The target is Arabidopsis thaliana LPXK, a probable mitochondrial tetraacyldisaccharide 4'-kinase: IASSLYGVALQIRRSLYRYSLLQKHRLPVPVISVGNLSWGGNGKTPMVEYISQFLVDSGLTPLILTRGYAGGDEVKMLERHLRGGPVKIGVGANRAATAALFLDKYGCVDSSSLRSFFDLHERAQVWTISEKIGCIILDDGMQHWSLSRDLEIVMLNGLNPWGNGHLMPHGPLREPLLALERADVAVVHHVDLITKQSLRDIENMIQGFKKSIPIFYSKMVPKYLFDVKNARSHVALEALRCASVLCVSAIGSADAFVKSIEMTGAHYVDRLDFSDHHLFEAEDVETMSRRAKGLEHKSNCKPIIVVTEKDYDRDPEILKCLDSYTVLVLCSELQITPILETDVDSFNYTLMKALAAKFYVSS

The starting binder is a nanobody: QVQLVESGGGVVQPGRSLRLSCAASGFTFSDYYMGWYRQAPGKQRELVASISSGGDYINYADSVKGRFTISRDNSKNTMYLQMNSLKPEDTAVYYCARVQVYETSGKYEVFDYWGQGTQVTVSS

Structure prediction before any mutation:
Amino acid sequence: IASSLYGVALQIRRSLYRYSLLQKHRLPVPVISVGNLSWGGNGKTPMVEYISQFLVDSGLTPLILTRGYAGGDEVKMLERHLRGGPVKIGVGANRAATAALFLDKYGCVDSSSLRSFFDLHERAQVWTISEKIGCIILDDGMQHWSLSRDLEIVMLNGLNPWGNGHLMPHGPLREPLLALERADVAVVHHVDLITKQSLRDIENMIQGFKKSIPIFYSKMVPKYLFDVKNARSHVALEALRCASVLCVSAIGSADAFVKSIEMTGAHYVDRLDFSDHHLFEAEDVETMSRRAKGLEHKSNCKPIIVVTEKDYDRDPEILKCLDSYTVLVLCSELQITPILETDVDSFNYTLMKALAAKFYVSS
Amino acid sequence: QVQLVESGGGVVQPGRSLRLSCAASGFTFSDYYMGWYRQAPGKQRELVASISSGGDYINYADSVKGRFTISRDNSKNTMYLQMNSLKPEDTAVYYCARVQVYETSGKYEVFDYWGQGTQVTVSS
Repeated sequence: IASSLYGVALQIRRSLYRYSLLQKHRLPVPVISVGNLSWGGNGKTPMVEYISQFLVDSGLTPLILTRGYAGGDEVKMLERHLRGGPVKIGVGANRAATAALFLDKYGCVDSSSLRSFFDLHERAQVWTISEKIGCIILDDGMQHWSLSRDLEIVMLNGLNPWGNGHLMPHGPLREPLLALERADVAVVHHVDLITKQSLRDIENMIQGFKKSIPIFYSKMVPKYLFDVKNARSHVALEALRCASVLCVSAIGSADAFVKSIEMTGAHYVDRLDFSDHHLFEAEDVETMSRRAKGLEHKSNCKPIIVVTEKDYDRDPEILKCLDSYTVLVLCSELQITPILETDVDSFNYTLMKALAAKFYVSS
Repeated sequence: QVQLVESGGGVVQPGRSLRLSCAASGFTFSDYYMGWYRQAPGKQRELVASISSGGDYINYADSVKGRFTISRDNSKNTMYLQMNSLKPEDTAVYYCARVQVYETSGKYEVFDYWGQGTQVTVSS
């Protein structure tokens, strides 16, 4: 019943925009939206980071706009990863107002310079990084219709793309699947953790709503670990080979995390799963210690406790209380995976082509 | 209508404590970062402390670190400032403010709503 009322509200909103009773704001720089249709494990934040770094490497300063919702876990991780670089991260409830304030503060790259940047001949040269904003990335932007976007990227969790098929509050869908018609690009995340038949089913569903939509694939690739007592440490993944590992997480994709650790070649892998977004407390640290001691007994070696970046960023200090055990944070990066007809170069090209189109058709 | 109402100010002797409250209404309190600012006579308004929407990101001015504690209760739509070991230089009008926009680097913040303020006077 509540989901049906929500569905009606979405239709009313859609009609208001269609008949120009609500206005979209256009911004003087390219706007990329990264969003999803359902909550949980979609790869949205890693994709925002990927695009940010790509733009920086190409010579543009991106501005990421986010609401900082639910205690800012994603904002903390983004800030930690992007600290020291030129990327600007703006937090505010109203995306249009936030964009306007940042553009006023920092300025934007002018249209002629952006046109030159997107010209294929001039992209062969390295551009100097500017403090002026060259592109805006809307973190979780699909449901924010008040800003015009030049590219709508929709992330889908390959492990659970549709949930139970119901809109909130009875299911995890934020919009009906018909909303895929608004997407310019779809990305299926966690493709390394699903069967080829599951991937085919997901592709067929997407193409049922938008036949010619480009579909790309992504996964999280473990890169290294660091010790919670020394965040500057760099521990190779090989340290987990033949080890006993206790995986501790409070995330929506605990299965993906555990599978990542199993793939490192660990000898024994045990897990302690908390509910998504759980804040660790002193009792939880005691539970972790007891579970680690039990694993130590079974394996005859002292286990390594491994946590996710999200769990670390929620409260870095609580995990340091595990004095008796090594506690490592698994650091992973998003990778565009060439499975069928697409690859990394094709995604980056699609991104640049869509952004360039803003300056050839808006005149 | 956004309203921010401060309470708990008063006159106290040096070394004593006060607890300020900010009751918020007219918006979804749990979506917003909040801050305490103060203004002494003849001086510019300055940040005292700020707190993220979930309460896990906290920032203090150097002059109050270790003495003041900011907190919030999202179920009651209220923000608090516990002020211990008060000094005469803490004398000011204390304002509750809603953060409209901030940059994670700390280089840029914009506040869109302010309370009317509550006077704190620390005198011997």

Numbering is sequential along each chain. All structures and binding effects described here are computed, not measured.

The binder's CDR3 pairs with a target strand at I89 and V91 and covers a largely hydrophobic helical patch around L101 and F102. CDR1 and CDR2 meet a more polar region containing target R67, G68 and K76.

## Variant 1

S53->N/T104->N replaces a serine hydrogen-bonded to the target's G68 backbone and a threonine touching target E79 and I89. The pair is expected to hurt greatly and is dropped. No reliable binding geometry emerges, so contacts cannot explain why.

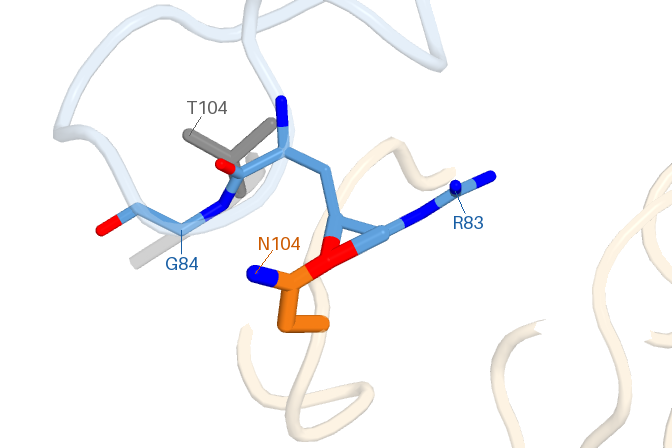
T104->N near target R83 and G84, with the old binder overlaid on the new pose (old side chain gray, new orange, target blue). These views use one predicted model apiece and draw its polar contacts as dashes; a bond that most other predictions lack is treated as absent in the text.

## Variant 2

In Y33->A/S53->Y, the old tyrosine grazes target G68 and the serine bonds to its backbone. This variant is predicted to bind more tightly and becomes the current lead. Binder Y53 rests against target G68, while A33 makes no lasting contact. Either substitution could be responsible.

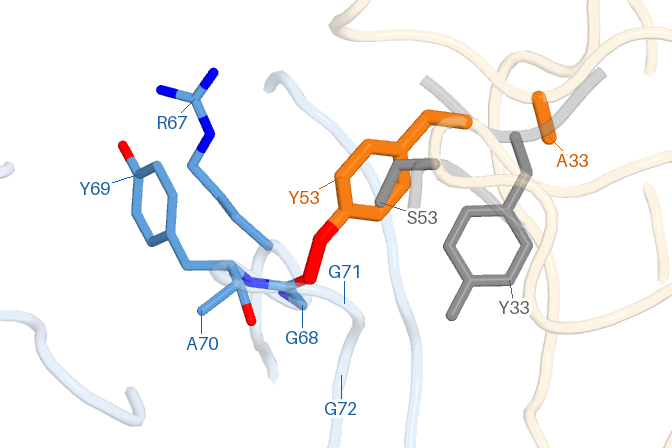
Y33->A/S53->Y beside target residues R67 to G72.

## Variant 3

S52->Y/Y53->S changes a noncontacting serine and removes the ring resting on target G68. Predicted binding is about the same, and the lead stands. Neither new residue holds a contact, suggesting that binder Y53 is dispensable.

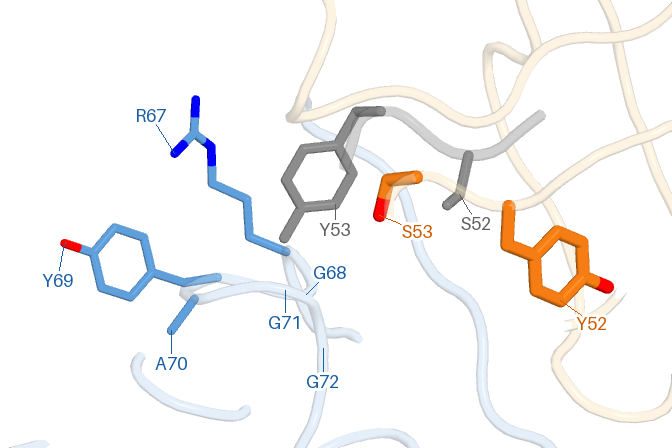
S52->Y/Y53->S beside target residues R67 to G72.

## Variant 4

Y32->L/V101->I/T104->P alters residues that respectively brush target A93, sit on the helical patch and hydrogen-bond to target I89. The result is a far poorer predicted binder and is discarded. Its placement is uncertain. Proline lacks an amide hydrogen and may disrupt strand pairing, though its effect is not isolated.

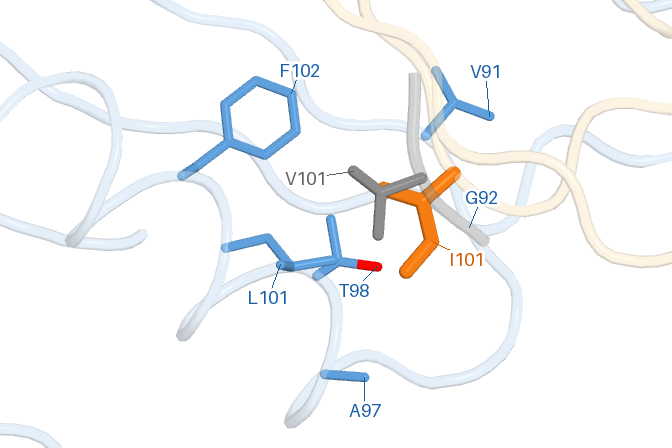
V101->I near target T98, L101 and F102.

## Variant 5

Y57->T replaces a tyrosine with no stable target contact in the current lead. The substitution is predicted to be harmless, but is not kept. Binder T57 grazes target K76 and binder T104 gains a hydrogen bond to target E79, apparently with little net benefit.

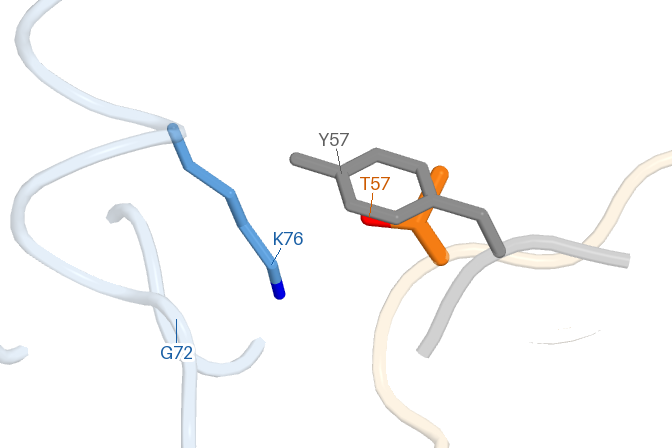
Y57->T near target G72 and K76.

## Variant 6

Y32->V/Y102->L/T104->M/Y108->F changes a light contact with target A93, both strand-pairing residues, and a tyrosine hydrogen-bonded to the target's L101 backbone. The variant is expected to be a much weaker binder and is set aside. Strand pairing survives, and methionine additionally reaches target V75 and V91, but binder F108 lacks the bonding hydroxyl. That loss may contribute, as may the other substitutions.

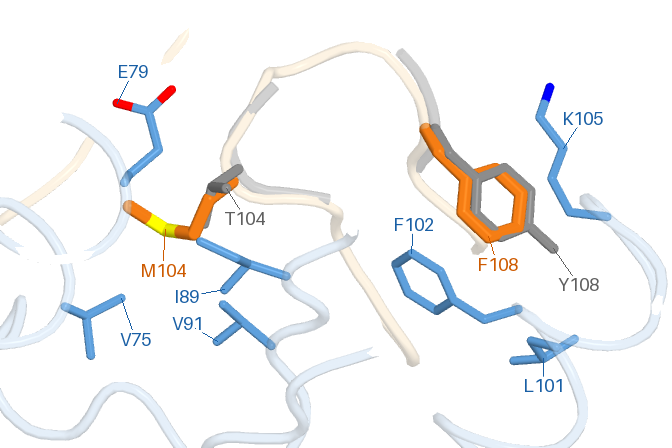
T104->M/Y108->F with target residues including E79, I89, L101 and F102.

## Variant 7

Of the residues replaced in S50->L/Y53->S/Y57->T/E109->R, only Y53 steadily touches the target, at G68. The combination is expected to help and becomes the current lead. Binder S53 regains its hydrogen bond to the target's G68 backbone, while the other three make no lasting contact. The bond may contribute, although restoring serine in variant 3 brings neither bond nor gain.

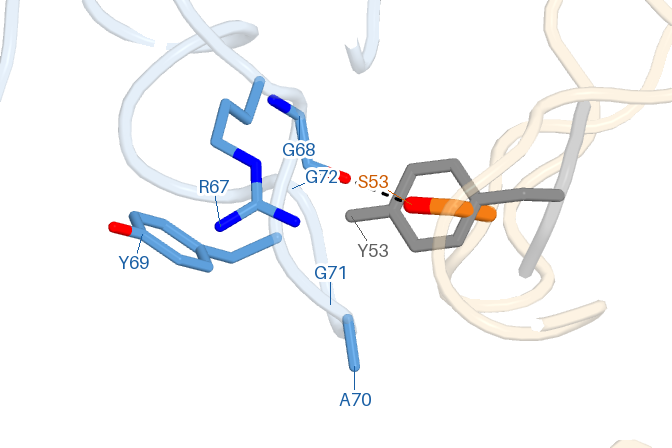
Y53->S beside target residues R67 to G72.

## Variant 8

D31->E/I58->T lengthens the acid paired with target R67 and changes a noncontacting isoleucine. This variant is predicted to bind more weakly, so the lead stays. Binder E31 keeps the salt bridge and reaches target Y69, but binder D56 trades its salt bridge with target K76 for a backbone hydrogen bond. Either substitution might shift the loops.

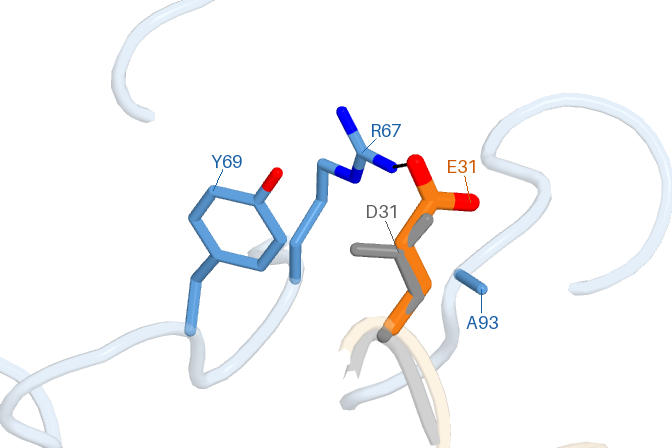
D31->E with target R67, Y69 and A93.

## Variant 9

G35->S/Y102->W changes a glycine without target contacts and the tyrosine paired with target V91. Predicted to be slightly helpful, both are carried forward. Tryptophan retains the backbone hydrogen bond and packing. Its larger ring may cover the valine better, but the contacts do not show which substitution matters.

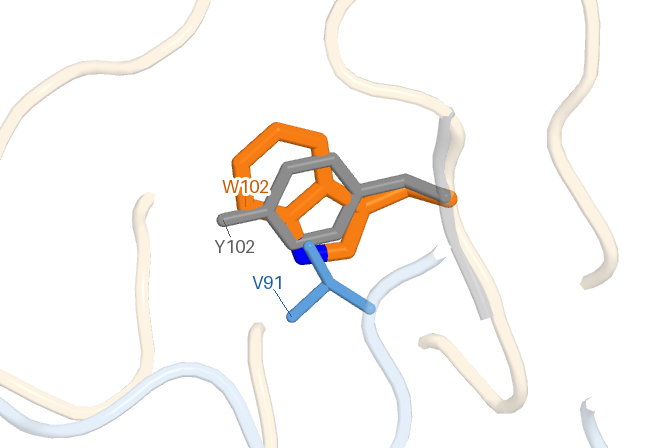
Y102->W against target V91.

## Variant 10

W102->M alone replaces the ring lying on target V91. It gives a poorer predicted binder and is not retained. Methionine keeps both the backbone bond and the packing, while binder D56 loses its salt bridge. A broad, rigid ring probably suits this position better than a flexible chain.

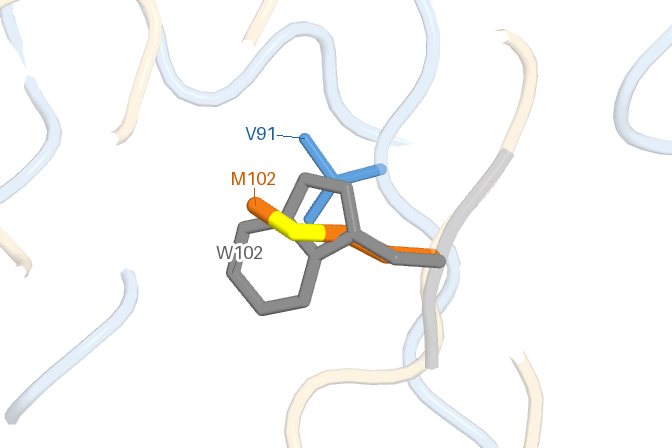
W102->M against target V91.

## Variant 11

S35->A/T57->Y/Q100->K replaces two noncontacting residues and a glutamine resting on target L101. The set is expected to hurt, leaving the lead unchanged. Lysine still touches that leucine, and tyrosine reaches target K76. However, the binder loses its D56 salt bridge and the packing of T104 and V110 against target E79 and L101, which may outweigh the additions.

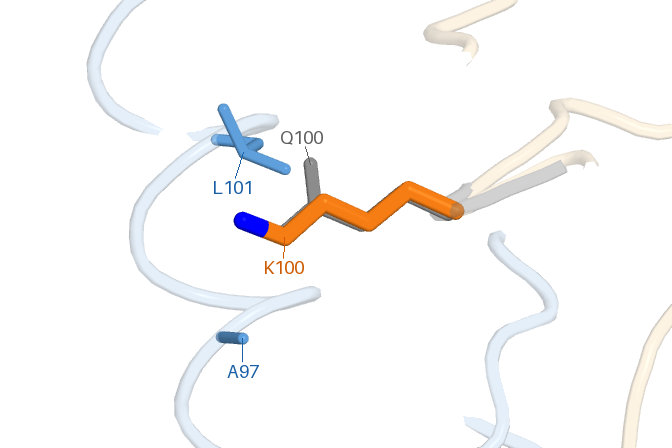
Q100->K near target A97 and L101.

## Variant 12

L50->F/T57->W/Q100->K again changes the glutamine on target L101, with two residues lacking steady contacts. Predicted binding is essentially unchanged, and the lead is retained. Lysine keeps the leucine contact, and tryptophan spreads across target V75, K76 and E79, perhaps offsetting the loss of binder D56's salt bridge.

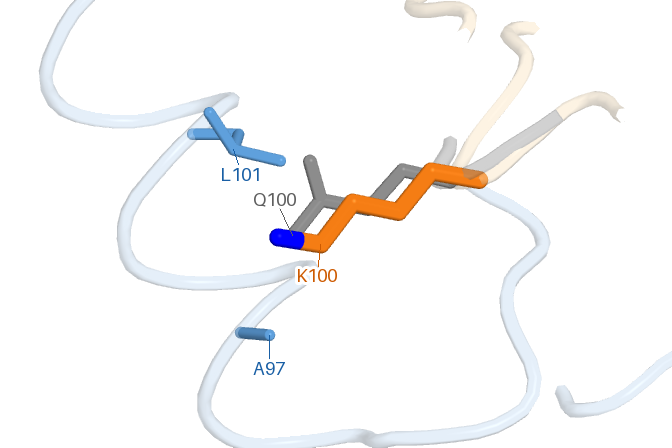
Q100->K beside target A97 and L101.

## Variant 13

Y32->L/D56->W replaces the ring on target A93 and the acid paired with target K76. The pair is predicted to be harmless, though it is not adopted. Leucine only skims the alanine, while tryptophan lies against target G71, G72 and K76 and hydrogen-bonds to the G71 backbone. These contacts may compensate for the missing charge pair.

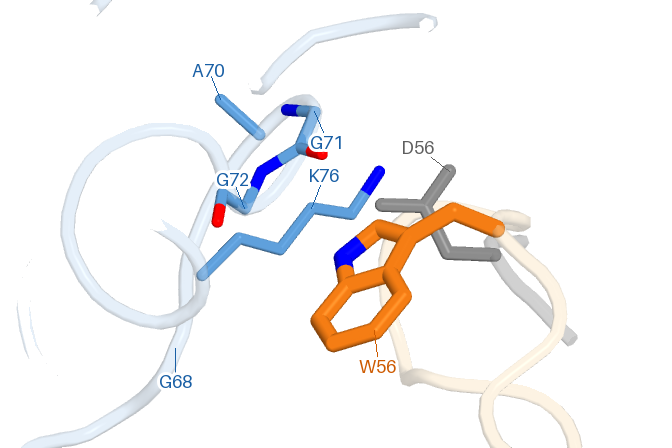
D56->W with target residues including G71, G72 and K76.

## Variant 14

S30->R/S35->G/T57->Y changes three residues without lasting target contacts. The variant is expected to be a weaker binder and is dropped. Arginine and tyrosine merely brush target Y69 and K76. Binder D56 loses its salt bridge and approaches target D73, so repulsion may contribute, as may binder V110 leaving target L101.

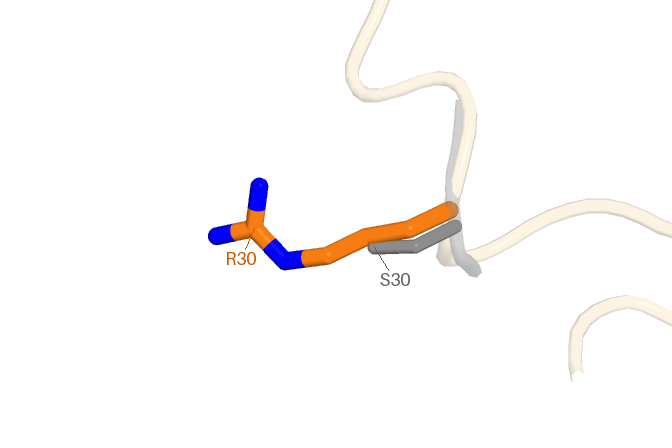
S30->R, with no target residue close enough to draw.

## The final design

Variant 9 is the best overall and a far better predicted binder than the start. It carries Y33->A/G35->S/S50->L/Y57->T/Y102->W/E109->R.

Its sequence is: QVQLVESGGGVVQPGRSLRLSCAASGFTFSDYAMSWYRQAPGKQRELVALISSGGDTINYADSVKGRFTISRDNSKNTMYLQMNSLKPEDTAVYYCARVQVWETSGKYRVFDYWGQGTQVTVSS

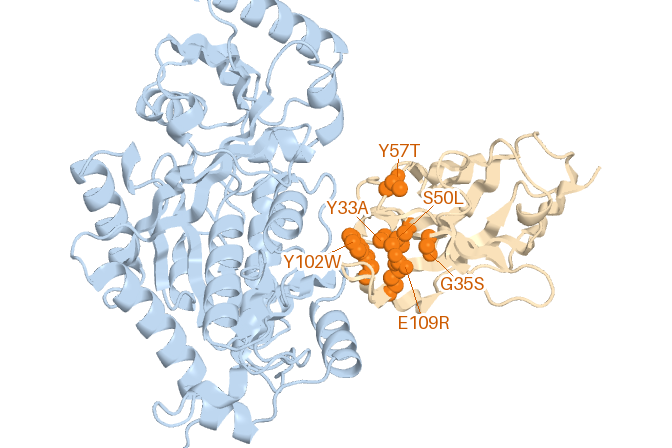
The final complex, with the target pale blue, the binder pale orange and side chains differing from the start as orange spheres.

The predictions favor a CDR3 that pairs with target V91 and I89 through an aromatic residue at binder position 102 and threonine at 104. Every replacement of that threonine accompanies a large predicted loss, although none is tested alone. Binder Q100, V101, E103, Y108 and V110 cover the helical patch, combining nonpolar packing with hydrogen bonds from E103 and Y108.

On the polar side, the predictions favor keeping binder D31 against target R67. Target K76 accepts aspartate at binder position 56 or, apparently, broad tryptophan packing. The changes to avoid are flexible or aliphatic replacements at binder position 102 and, more tentatively, disturbing T104, removing Y108's hydroxyl or giving up the D56 salt bridge without comparable packing in return.